Client: My target is dephospho-CoA kinase: MKIIGLTGSIAMGKSTTASFFKQAGIPVFSADEAVQQLYKSNPTVSLIARIFPDVVENGRVNNQELSKILAKDHEKLQILEKTIHPLVRKKEQKFIEKARQQGKELVVLDIPLLFETKSESRVDSVVVVSAPPEIQKKRAMSRPNMSEEKFAILNNRQMSDEEKKERADFVIDTGKDLEDTRKQVLHVIKKLSKDPSLKN

My starting antibody Fv is: VH: EVQLVQSGGDLVQPGGSLRLSCAVSGFTLRRQAMTWVRQAPGRGLEWVSLIVGKNTIEYADSVKGRFTISRDNSKNTLYLQMNSLRVEDTAVYYCARYNTNTPGGLGLDYWGQGTLVTVSS VL: DIQMTQSPSALSASVGDRVTITCQASQDIYDRLNWYQQKPGKAPKLLIYDASNLHTGVPSRFSGGGSGTDFTFTISSLQPEDIATYYCHQYLGWTETFGQGTKVELK

Here is the predicted structure of the unmutated complex.
């Protein structure tokens, strides 16, 4: 079984690309969805309570207040991410084991900060999703609560799109129509399923 | 400078009551994660209670229903009200703080000096 | 309840010796485990938090490792001031548990 790492900068069409992998029958693990699920349950709630006691009432986390704190304090954001990281890794490992038991040939790990967290060693191939900068900016600006200033800050905290593409085994260009993106996904699936000699 | 100064330890009879105090300085007690830990003579450490945030409180099964953790934010003081005391509650009681302000993560980084509670007839 | 089994209950060692203490949890606690040092008549002192991270001001001869259910605490070269009782502590969820302690003595 081969493990694909799917990544890309903000607003590059990663979720659409992930859905095309799913539609082709490839299991996809979303790190962002795993984190959101963890925030709703123990042990994460009890850990958040100890780190950020101001956001906890009657054993429950106020997610709006937590988001405000994390937006203002990068050190606290780093503490929370480091604290939750082992929990996310456990969910990921269980996902991979389940796919292997089911005899799956490929799985996708959707890891937004794959390079920034040095996660390349956990995957067999890296797929980067990219779009022209003007399309990326247009997509980002269509999101609620996004501004040009906020977009620039978020984009500057990540590895550049050019550097990501240089390190990738495959690049999926989402700058055209959805059918073009889907065909590129199918090409990646075909290439990885039938050519193990390229992995040597 | 962070300090936790404890008081209220005494000799009491079984079935009696006692309130322990933990006055804090160098940080704001309000909503802070705080714990009580006890140590019977010659024995190991035993967790007693946790208070965190607004009204999030937990107890060890051995004290549930008999002990009440609370705090008075105006006095920056943590309390442990102990009712229906038993001989097995005899211990040194410590208050302690979870570290929440460092890149260092979660540990009980500051402890009170301990106060002795003796329950005997 | 999560039980913490600490081993050994006591040990004797010479100055300069490597000392290893183990702690086993009854269920997966990830890395939610701390280590404390306690000297007679004193409050416990935090040494290691979250399995392997050295608390500020703690000498580098102290270290911790492991995850899940099996954890180790090591003193690479025992010093006279390290004579104490050592406790592991889990804080997964809302309830907490300490190991029974390991008394470290000079031989």
């Amino acid at each position: 079984m081969k493990i694909i790492g799917l990544t890309g900068s903000i607003a590059m069409g990663k979720s659409t690309t992930a859905s095309f992998f799913k539609q082709a029958g490839i299991p996809v693990f979303s790190a962002d969805e795993a984190v959101q699920q963890l925030y709703k349950s123990n042990p994460t709630v009890s850990l958040i309570a100890r780190i950020f006691p101001d956001v906890v009432e009657n054993g429950r986390v106020n997610n709006q207040e937590l988001s405000k704190i994390l937006a203002k304090d990068h050190e606290k954001l780093q503490i929370l991410e480091k604290t939750i990281h082992p929990l996310v890794r456990k969910k990921e490992q269980k996902f991979i084991e389940k796919a292997r038991q089911q005899g799956k040939e490929l799985v996708v790990l959707d890891i937004p900060l794959l390079f920034e967290t040095k996660s390349e060693s956990r995957v067999d191939s890296v797929v980067v999703v990219s779009a022209p900068p003007e399309i990326q900016k247009k997509r980002a600006m269509s999101r609620p609560n996004m501004s040009e200033e906020k977009f620039a800050i978020l984009n500057n905290r990540q590895m550049s799109d050019e550097e990501k593409k240089e390190r990738a085994d495959f690049v999926i260009d989402t700058g055209k129509d959805l059918e073009d993106t889907r065909k590129q996904v199918l090409h990646v699936i075909k290439k990885l399923s039938k050519d193990p000699s390229l992995k040597n | 400078e962070v300090q936790l100064v404890q008081s209220g330890g005494d000799l009491v009879q079984p079935g009696g009551s006692l309130r322990l105090s933990c006055a804090v300085s160098g940080f704001t007690l309000r909503r802070q994660a705080m714990t009580w830990v006890r140590q019977a003579p010659g024995r190991g450490l035993e967790w007693v209670s946790l208070i965190v945030g607004k009204n999030t409180i937990e107890y060890a099964d051995s004290v549930k229903g008999r002990f009440t953790i609370s705090r008075d934010n105006s006095k920056n003081t943590l309390y442990l009200q102990m009712n229906s005391l038993r001989v097995e509650d005899t211990a040194v009681y410590y208050c302690a703080r979870y570290n929440t302000n460092t890149p260092g993560g979660l540990g009980l980084d500051y402890w009170g000096q301990g106060t002795l509670v003796t329950v005997s007839s | 309840d999560i039980q913490m089994t600490q081993s050994p209950s006591a040990l004797s060692a010479s100055v300069g010796d490597r000392v290893t203490i183990t702690c086993q949890a009854s269920q997966d606690i990830y890395d939610r485990l701390n280590w404390y040092q306690q000297k007679p008549g004193k409050a416990p002192k935090l040494l290691i938090y979250d399995a392997s991270n050295l608390h500020t001001g703690v000498p580098s001869r102290f270290s911790g490792g492991g995850s899940g259910t099996d954890f180790t605490f090591t003193i690479s070269s025992l010093q006279p001031e390290d004579i104490a009782t050592y406790y592991c502590h889990q804080y997964l969820g809302w309830t907490e548990t300490f190991g029974q302690g390991t008394k470290v003595e000079l031989k």

How does it sit?

Consultant: Every structure and outcome here is computed, not measured. Numbering runs sequentially along each chain. The Fv covers a mostly helical patch centred on target Arg50, which forms a salt bridge with light-chain Glu96 and is surrounded by light-chain Tyr91 and heavy-chain Ala33, Tyr98 and Leu106. This design is our first template.

Client: Is light-chain Tyr30Phe likely to strengthen binding?

Consultant: Yes, likely. The ring still lies against target Leu87 and Lys90 and now also reaches Pro86. Dropping the hydroxyl plausibly suits this largely nonpolar surface. The variant becomes the template.

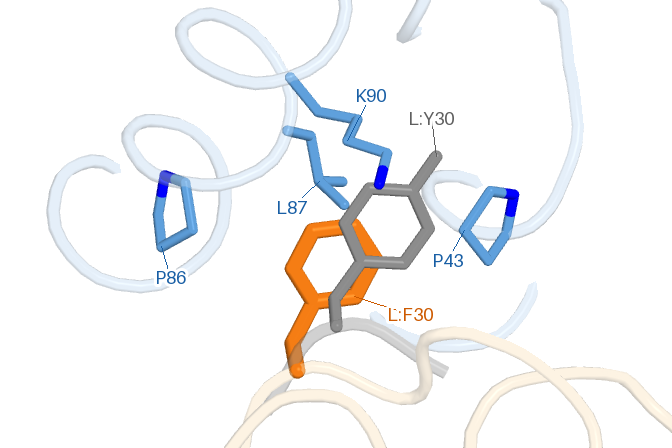
Light-chain Tyr30Phe near target Pro86, Leu87 and Lys90, with the old side chain gray, the new one orange and the target blue. These views use one predicted model apiece and draw its polar contacts as dashes; the text goes by what most predictions agree on, which may be fewer bonds.

Client: What does heavy-chain Asn101Leu do to the interaction?

Consultant: Nothing notable; it is predicted to hold. Neither side chain keeps in contact with the target, so the template stays.

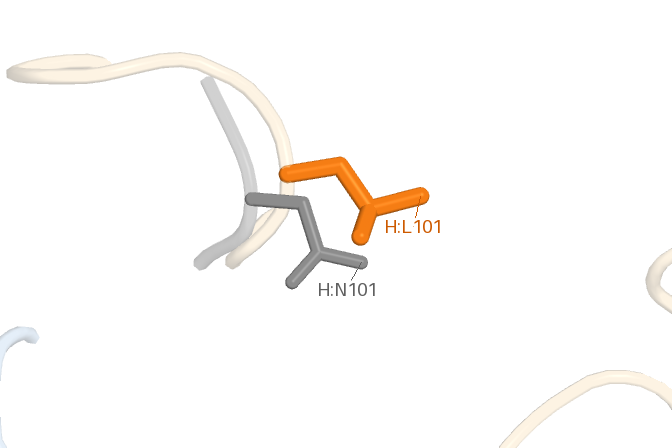
Heavy-chain Asn101Leu, with no target residue near enough to draw.

Client: Is heavy-chain Leu50Asp a neutral change?

Consultant: No, it is predicted to be highly detrimental, with no reliable pose. The leucine only grazes target Arg50. Aspartate might seem a natural partner, but burying its charge probably costs more than pairing could repay.

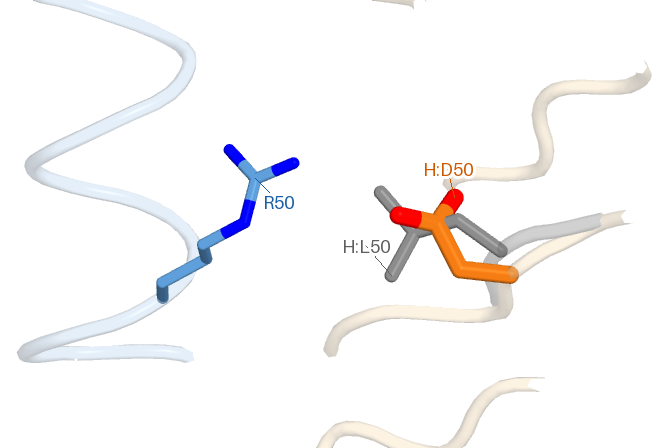
Heavy-chain Leu50Asp beside target Arg50.

Client: Would heavy-chain Gly53Glu disrupt binding?

Consultant: Yes, predicted binding suffers. Glycine skims target Pro53 and Val56. Glutamate rests on Pro53 but approaches the target's Asp54, where like charges probably repel. Neighbouring heavy-chain Lys54 also loses its salt bridge to target Glu57.

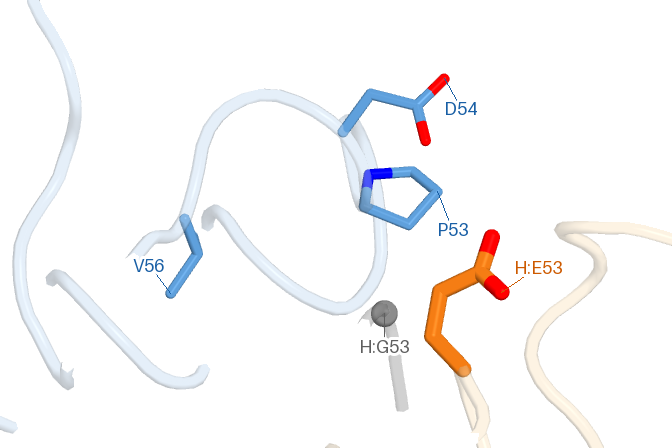
Heavy-chain Gly53Glu near target Pro53, Asp54 and Val56.

Client: Is heavy-chain Leu106Phe likely to make the binder stickier?

Consultant: No, likely much less sticky. Leucine fits against both target Arg50 and Ile51, while phenylalanine keeps only Ile51. Shape seems to matter here as well as hydrophobicity.

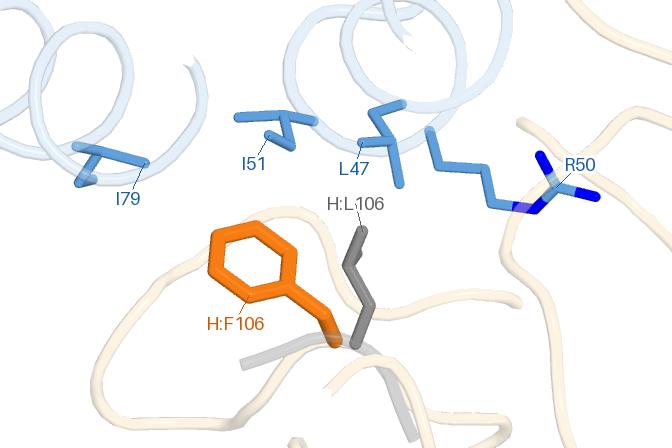
Heavy-chain Leu106Phe near target Arg50 and Ile51.

Client: Is heavy-chain Leu106Tyr likely to strengthen binding?

Consultant: No, it probably weakens it greatly. No convincing pose emerges, which suggests again that a large ring fits poorly in leucine's place.

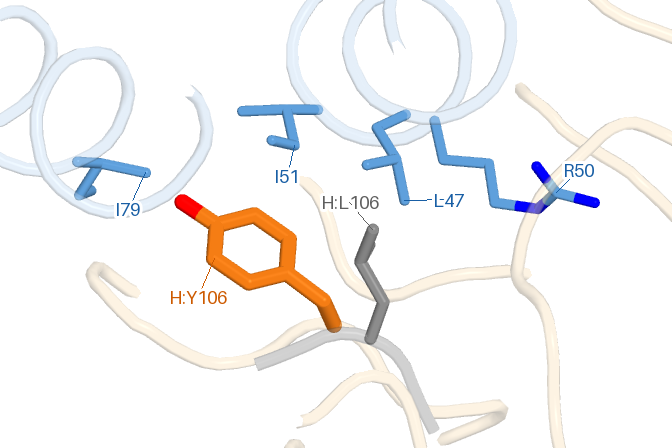
Heavy-chain Leu106Tyr near target Arg50 and Ile51.

Client: Tell me what light-chain Phe30His does to the interaction.

Consultant: It is predicted to loosen it sharply, leaving the pose uncertain. Histidine is smaller and more polar, so it presumably covers target Pro86, Leu87 and Lys90 less well than phenylalanine.

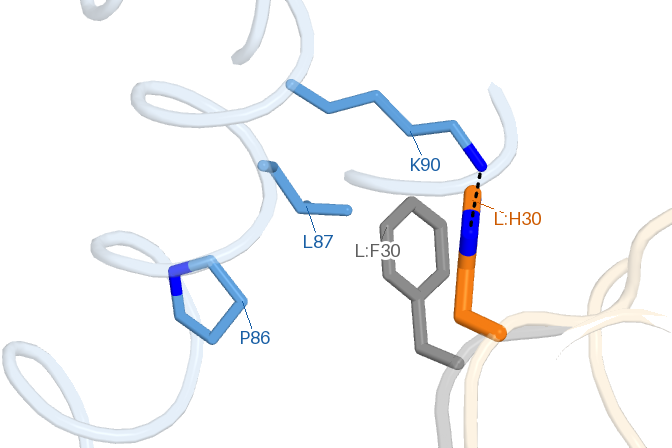
Light-chain Phe30His near target Pro86, Leu87 and Lys90.

Client: Is heavy-chain Gly104Ile/light-chain Trp94Val neutral for binding?

Consultant: No, it is expected to be very harmful, and no dependable pose remains. The tryptophan spans target Val45, Ser46 and Ala49 and hydrogen-bonds to Asn42, a reach valine lacks. Isoleucine adds bulk where glycine just brushes target Ile79. Either substitution could be responsible.

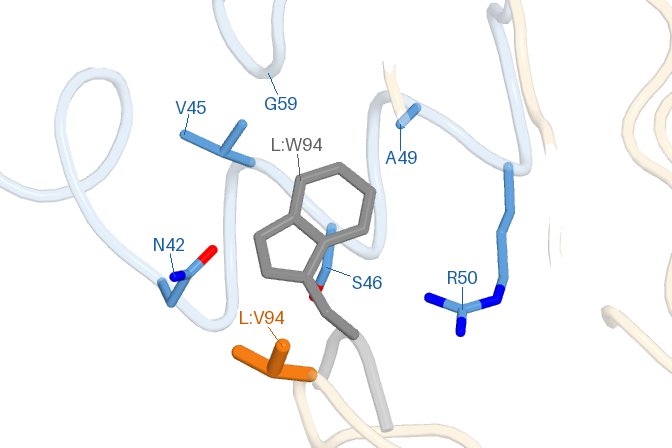
Light-chain Trp94Val near target Asn42, Val45, Ser46 and Ala49.

Client: Would heavy-chain Thr100Val/light-chain Arg32Tyr disrupt binding?

Consultant: No, it enhances predicted binding, and the pair enters the template. The arginine leans only on target Leu47. Tyrosine covers Leu47, Thr83 and Leu87 and hydrogen-bonds to the Thr83 backbone. Threonine grazes target Arg50, and valine has no stable contact. That points toward the tyrosine, though neither substitution is isolated.

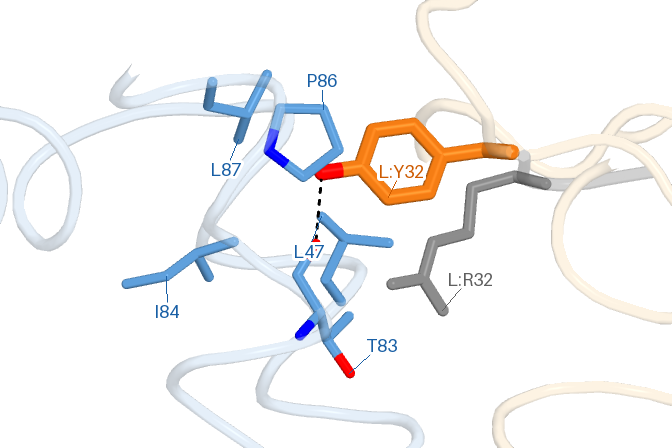
Light-chain Arg32Tyr near target Leu47, Thr83 and Leu87.

Client: Is heavy-chain Ala33Asp/Leu50Tyr likely to make the binder stickier?

Consultant: No, likely far less sticky, with no trustworthy pose. The alanine sits against target Arg50 and the leucine lies at its edge. Added charge, added bulk or both may upset that enclosure.

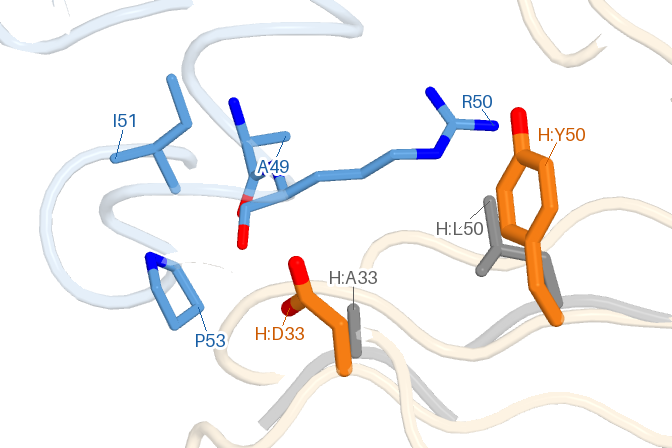
Heavy-chain Ala33Asp/Leu50Tyr near target Ala49, Arg50 and Pro53.

Client: Is heavy-chain Asn55Tyr/Leu106Arg likely to strengthen binding?

Consultant: No, it probably weakens it severely. Tyrosine gives up asparagine's hydrogen bonds to target Asn58. Arginine keeps target Ile51 and hydrogen-bonds to Thr83, but loses leucine's contact with Arg50.

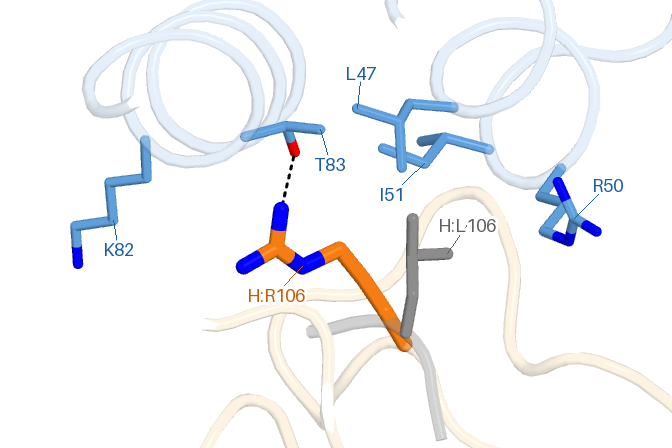
Heavy-chain Leu106Arg near target Arg50, Ile51 and Thr83.

Client: What does heavy-chain Leu106Arg do alone?

Consultant: It greatly loosens the modelled interaction, so this substitution suffices for a large loss. The bond to target Thr83 recurs, but both this position and heavy-chain Ala33 lose touch with target Arg50. Like the aromatic replacements, arginine may simply be too large, and it also brings positive charge.

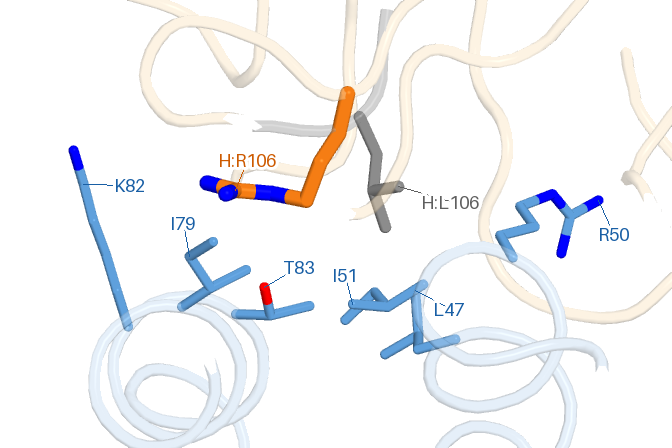
Heavy-chain Leu106Arg near target Arg50, Ile51, Ile79 and Thr83.

Client: Is heavy-chain Leu50Arg/Tyr98Thr/light-chain Tyr32Ser a neutral change?

Consultant: No, it is predicted to be severely detrimental, with no credible pose. It puts positive charge near target Arg50, removes a ring that rests on that arginine, and strips another from target Leu47, Thr83 and Leu87. Their separate costs are unknown.

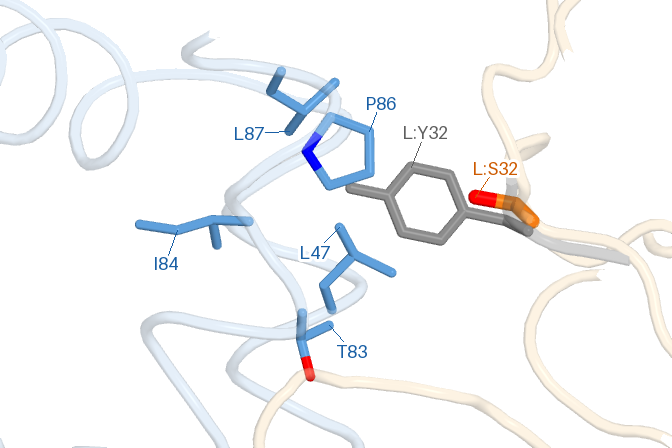
Light-chain Tyr32Ser near target Leu47, Thr83 and Leu87.

Client: Would light-chain Tyr91Ser/Gly93Lys disrupt binding?

Consultant: Yes, binding is predicted to weaken. Serine makes a backbone hydrogen bond to target Arg50 but lacks tyrosine's packing against Leu47 and Arg50. Lysine loses glycine's backbone bonds to target Ser46 and Arg50, perhaps because the loop changes shape.

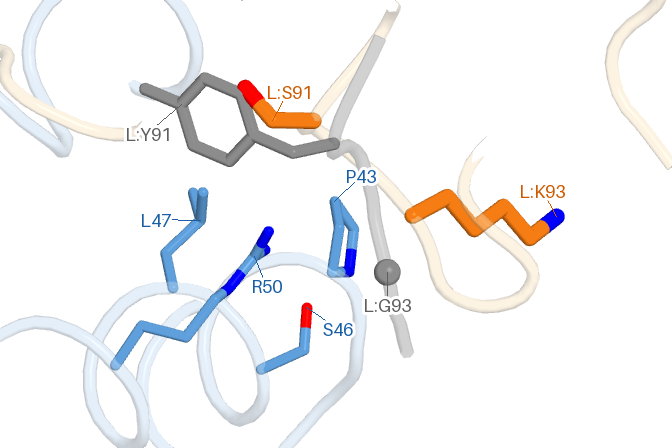
Light-chain Tyr91Ser/Gly93Lys near target Ser46, Leu47 and Arg50.

Client: Is heavy-chain Tyr98His/Asn101Leu/light-chain Tyr32Ala likely to make the binder stickier?

Consultant: No, likely less sticky. Histidine still meets target Arg50, and Asn101Leu, neutral on an earlier template, gives up only glancing contacts. Alanine loses all the tyrosine's contacts, making it the main suspect, though an unproven one.

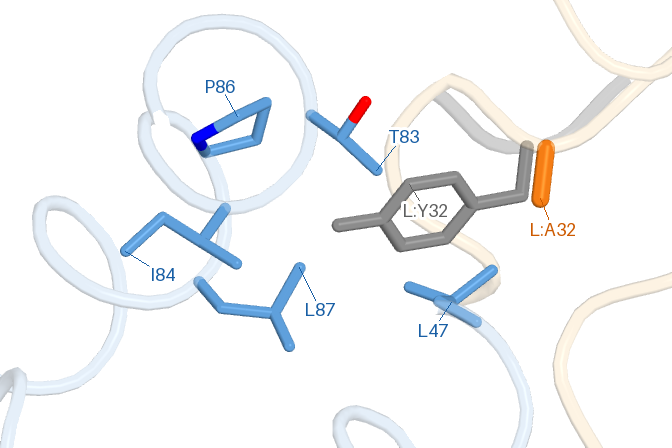
Light-chain Tyr32Ala near target Leu47, Thr83 and Leu87.

Client: Is heavy-chain Gln32Ala/Pro103Asn/light-chain Asp31Lys likely to strengthen binding?

Consultant: Yes, likely, and all three are carried forward. Lysine keeps aspartate's contact with target Pro86 and adds a hydrogen bond to the Lys82 backbone. The new alanine and asparagine only skim target Pro53 and Lys82, respectively, while heavy-chain Val100 now meets target Ile51. The lysine's bond may help, but the credit belongs to the set.

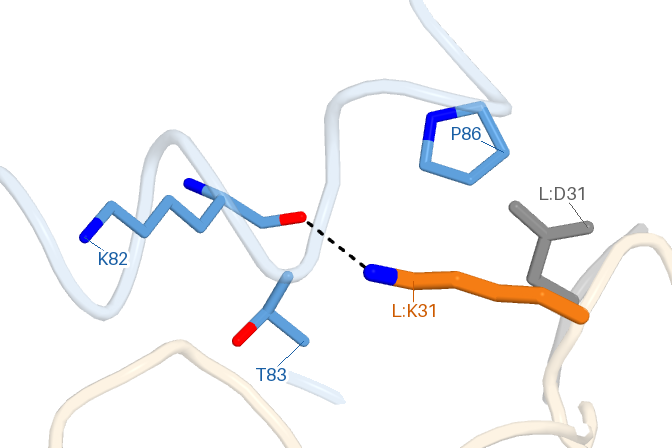
Light-chain Asp31Lys near target Lys82, Thr83 and Pro86.

Client: Which design is best overall?

Consultant: That last variant, combining heavy-chain Gln32Ala/Thr100Val/Pro103Asn with light-chain Tyr30Phe/Asp31Lys/Arg32Tyr. Its predicted binding is far better than the starting design's, and its modelled interface is confident.

Its sequence is: VH: EVQLVQSGGDLVQPGGSLRLSCAVSGFTLRRAAMTWVRQAPGRGLEWVSLIVGKNTIEYADSVKGRFTISRDNSKNTLYLQMNSLRVEDTAVYYCARYNVNTNGGLGLDYWGQGTLVTVSS VL: DIQMTQSPSALSASVGDRVTITCQASQDIFKYLNWYQQKPGKAPKLLIYDASNLHTGVPSRFSGGGSGTDFTFTISSLQPEDIATYYCHQYLGWTETFGQGTKVELK

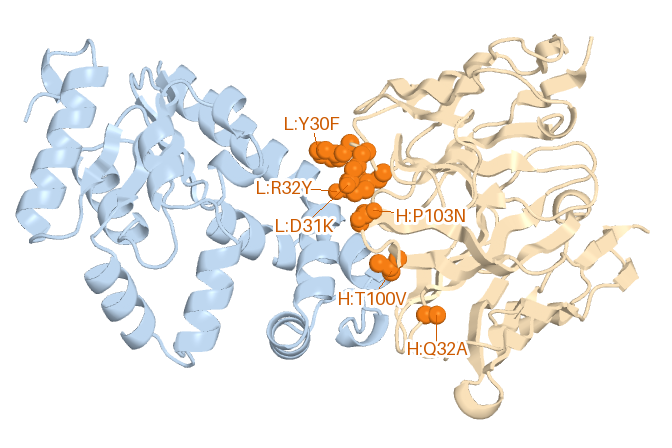
The final complex, with the target pale blue, the binder pale orange and the substituted side chains as orange spheres.

Client: So what does this target want from a binder?

Consultant: The predictions favor a close fit around target Arg50 and Ile51: leucine at heavy-chain 106 and 50, with heavy-chain Ala33 and Tyr98 alongside and light-chain Glu96 supplying the countercharge. Over target Leu47, Thr83, Pro86 and Leu87, they favor aromatic rings, namely light-chain Phe30 and, less directly shown, Tyr32. Light-chain Lys31 adds a bond to the target backbone.

Light-chain Tyr91, Gly93 and Trp94 and heavy-chain Asn55 look worth keeping for their packing or hydrogen bonds, although each is changed only in combination.

The predictions argue against larger residues at heavy-chain 106, aspartate at heavy-chain 50, glutamate near target Asp54 and histidine at light-chain 30. A new hydrogen bond is not expected to pay if it costs the fit around target Arg50.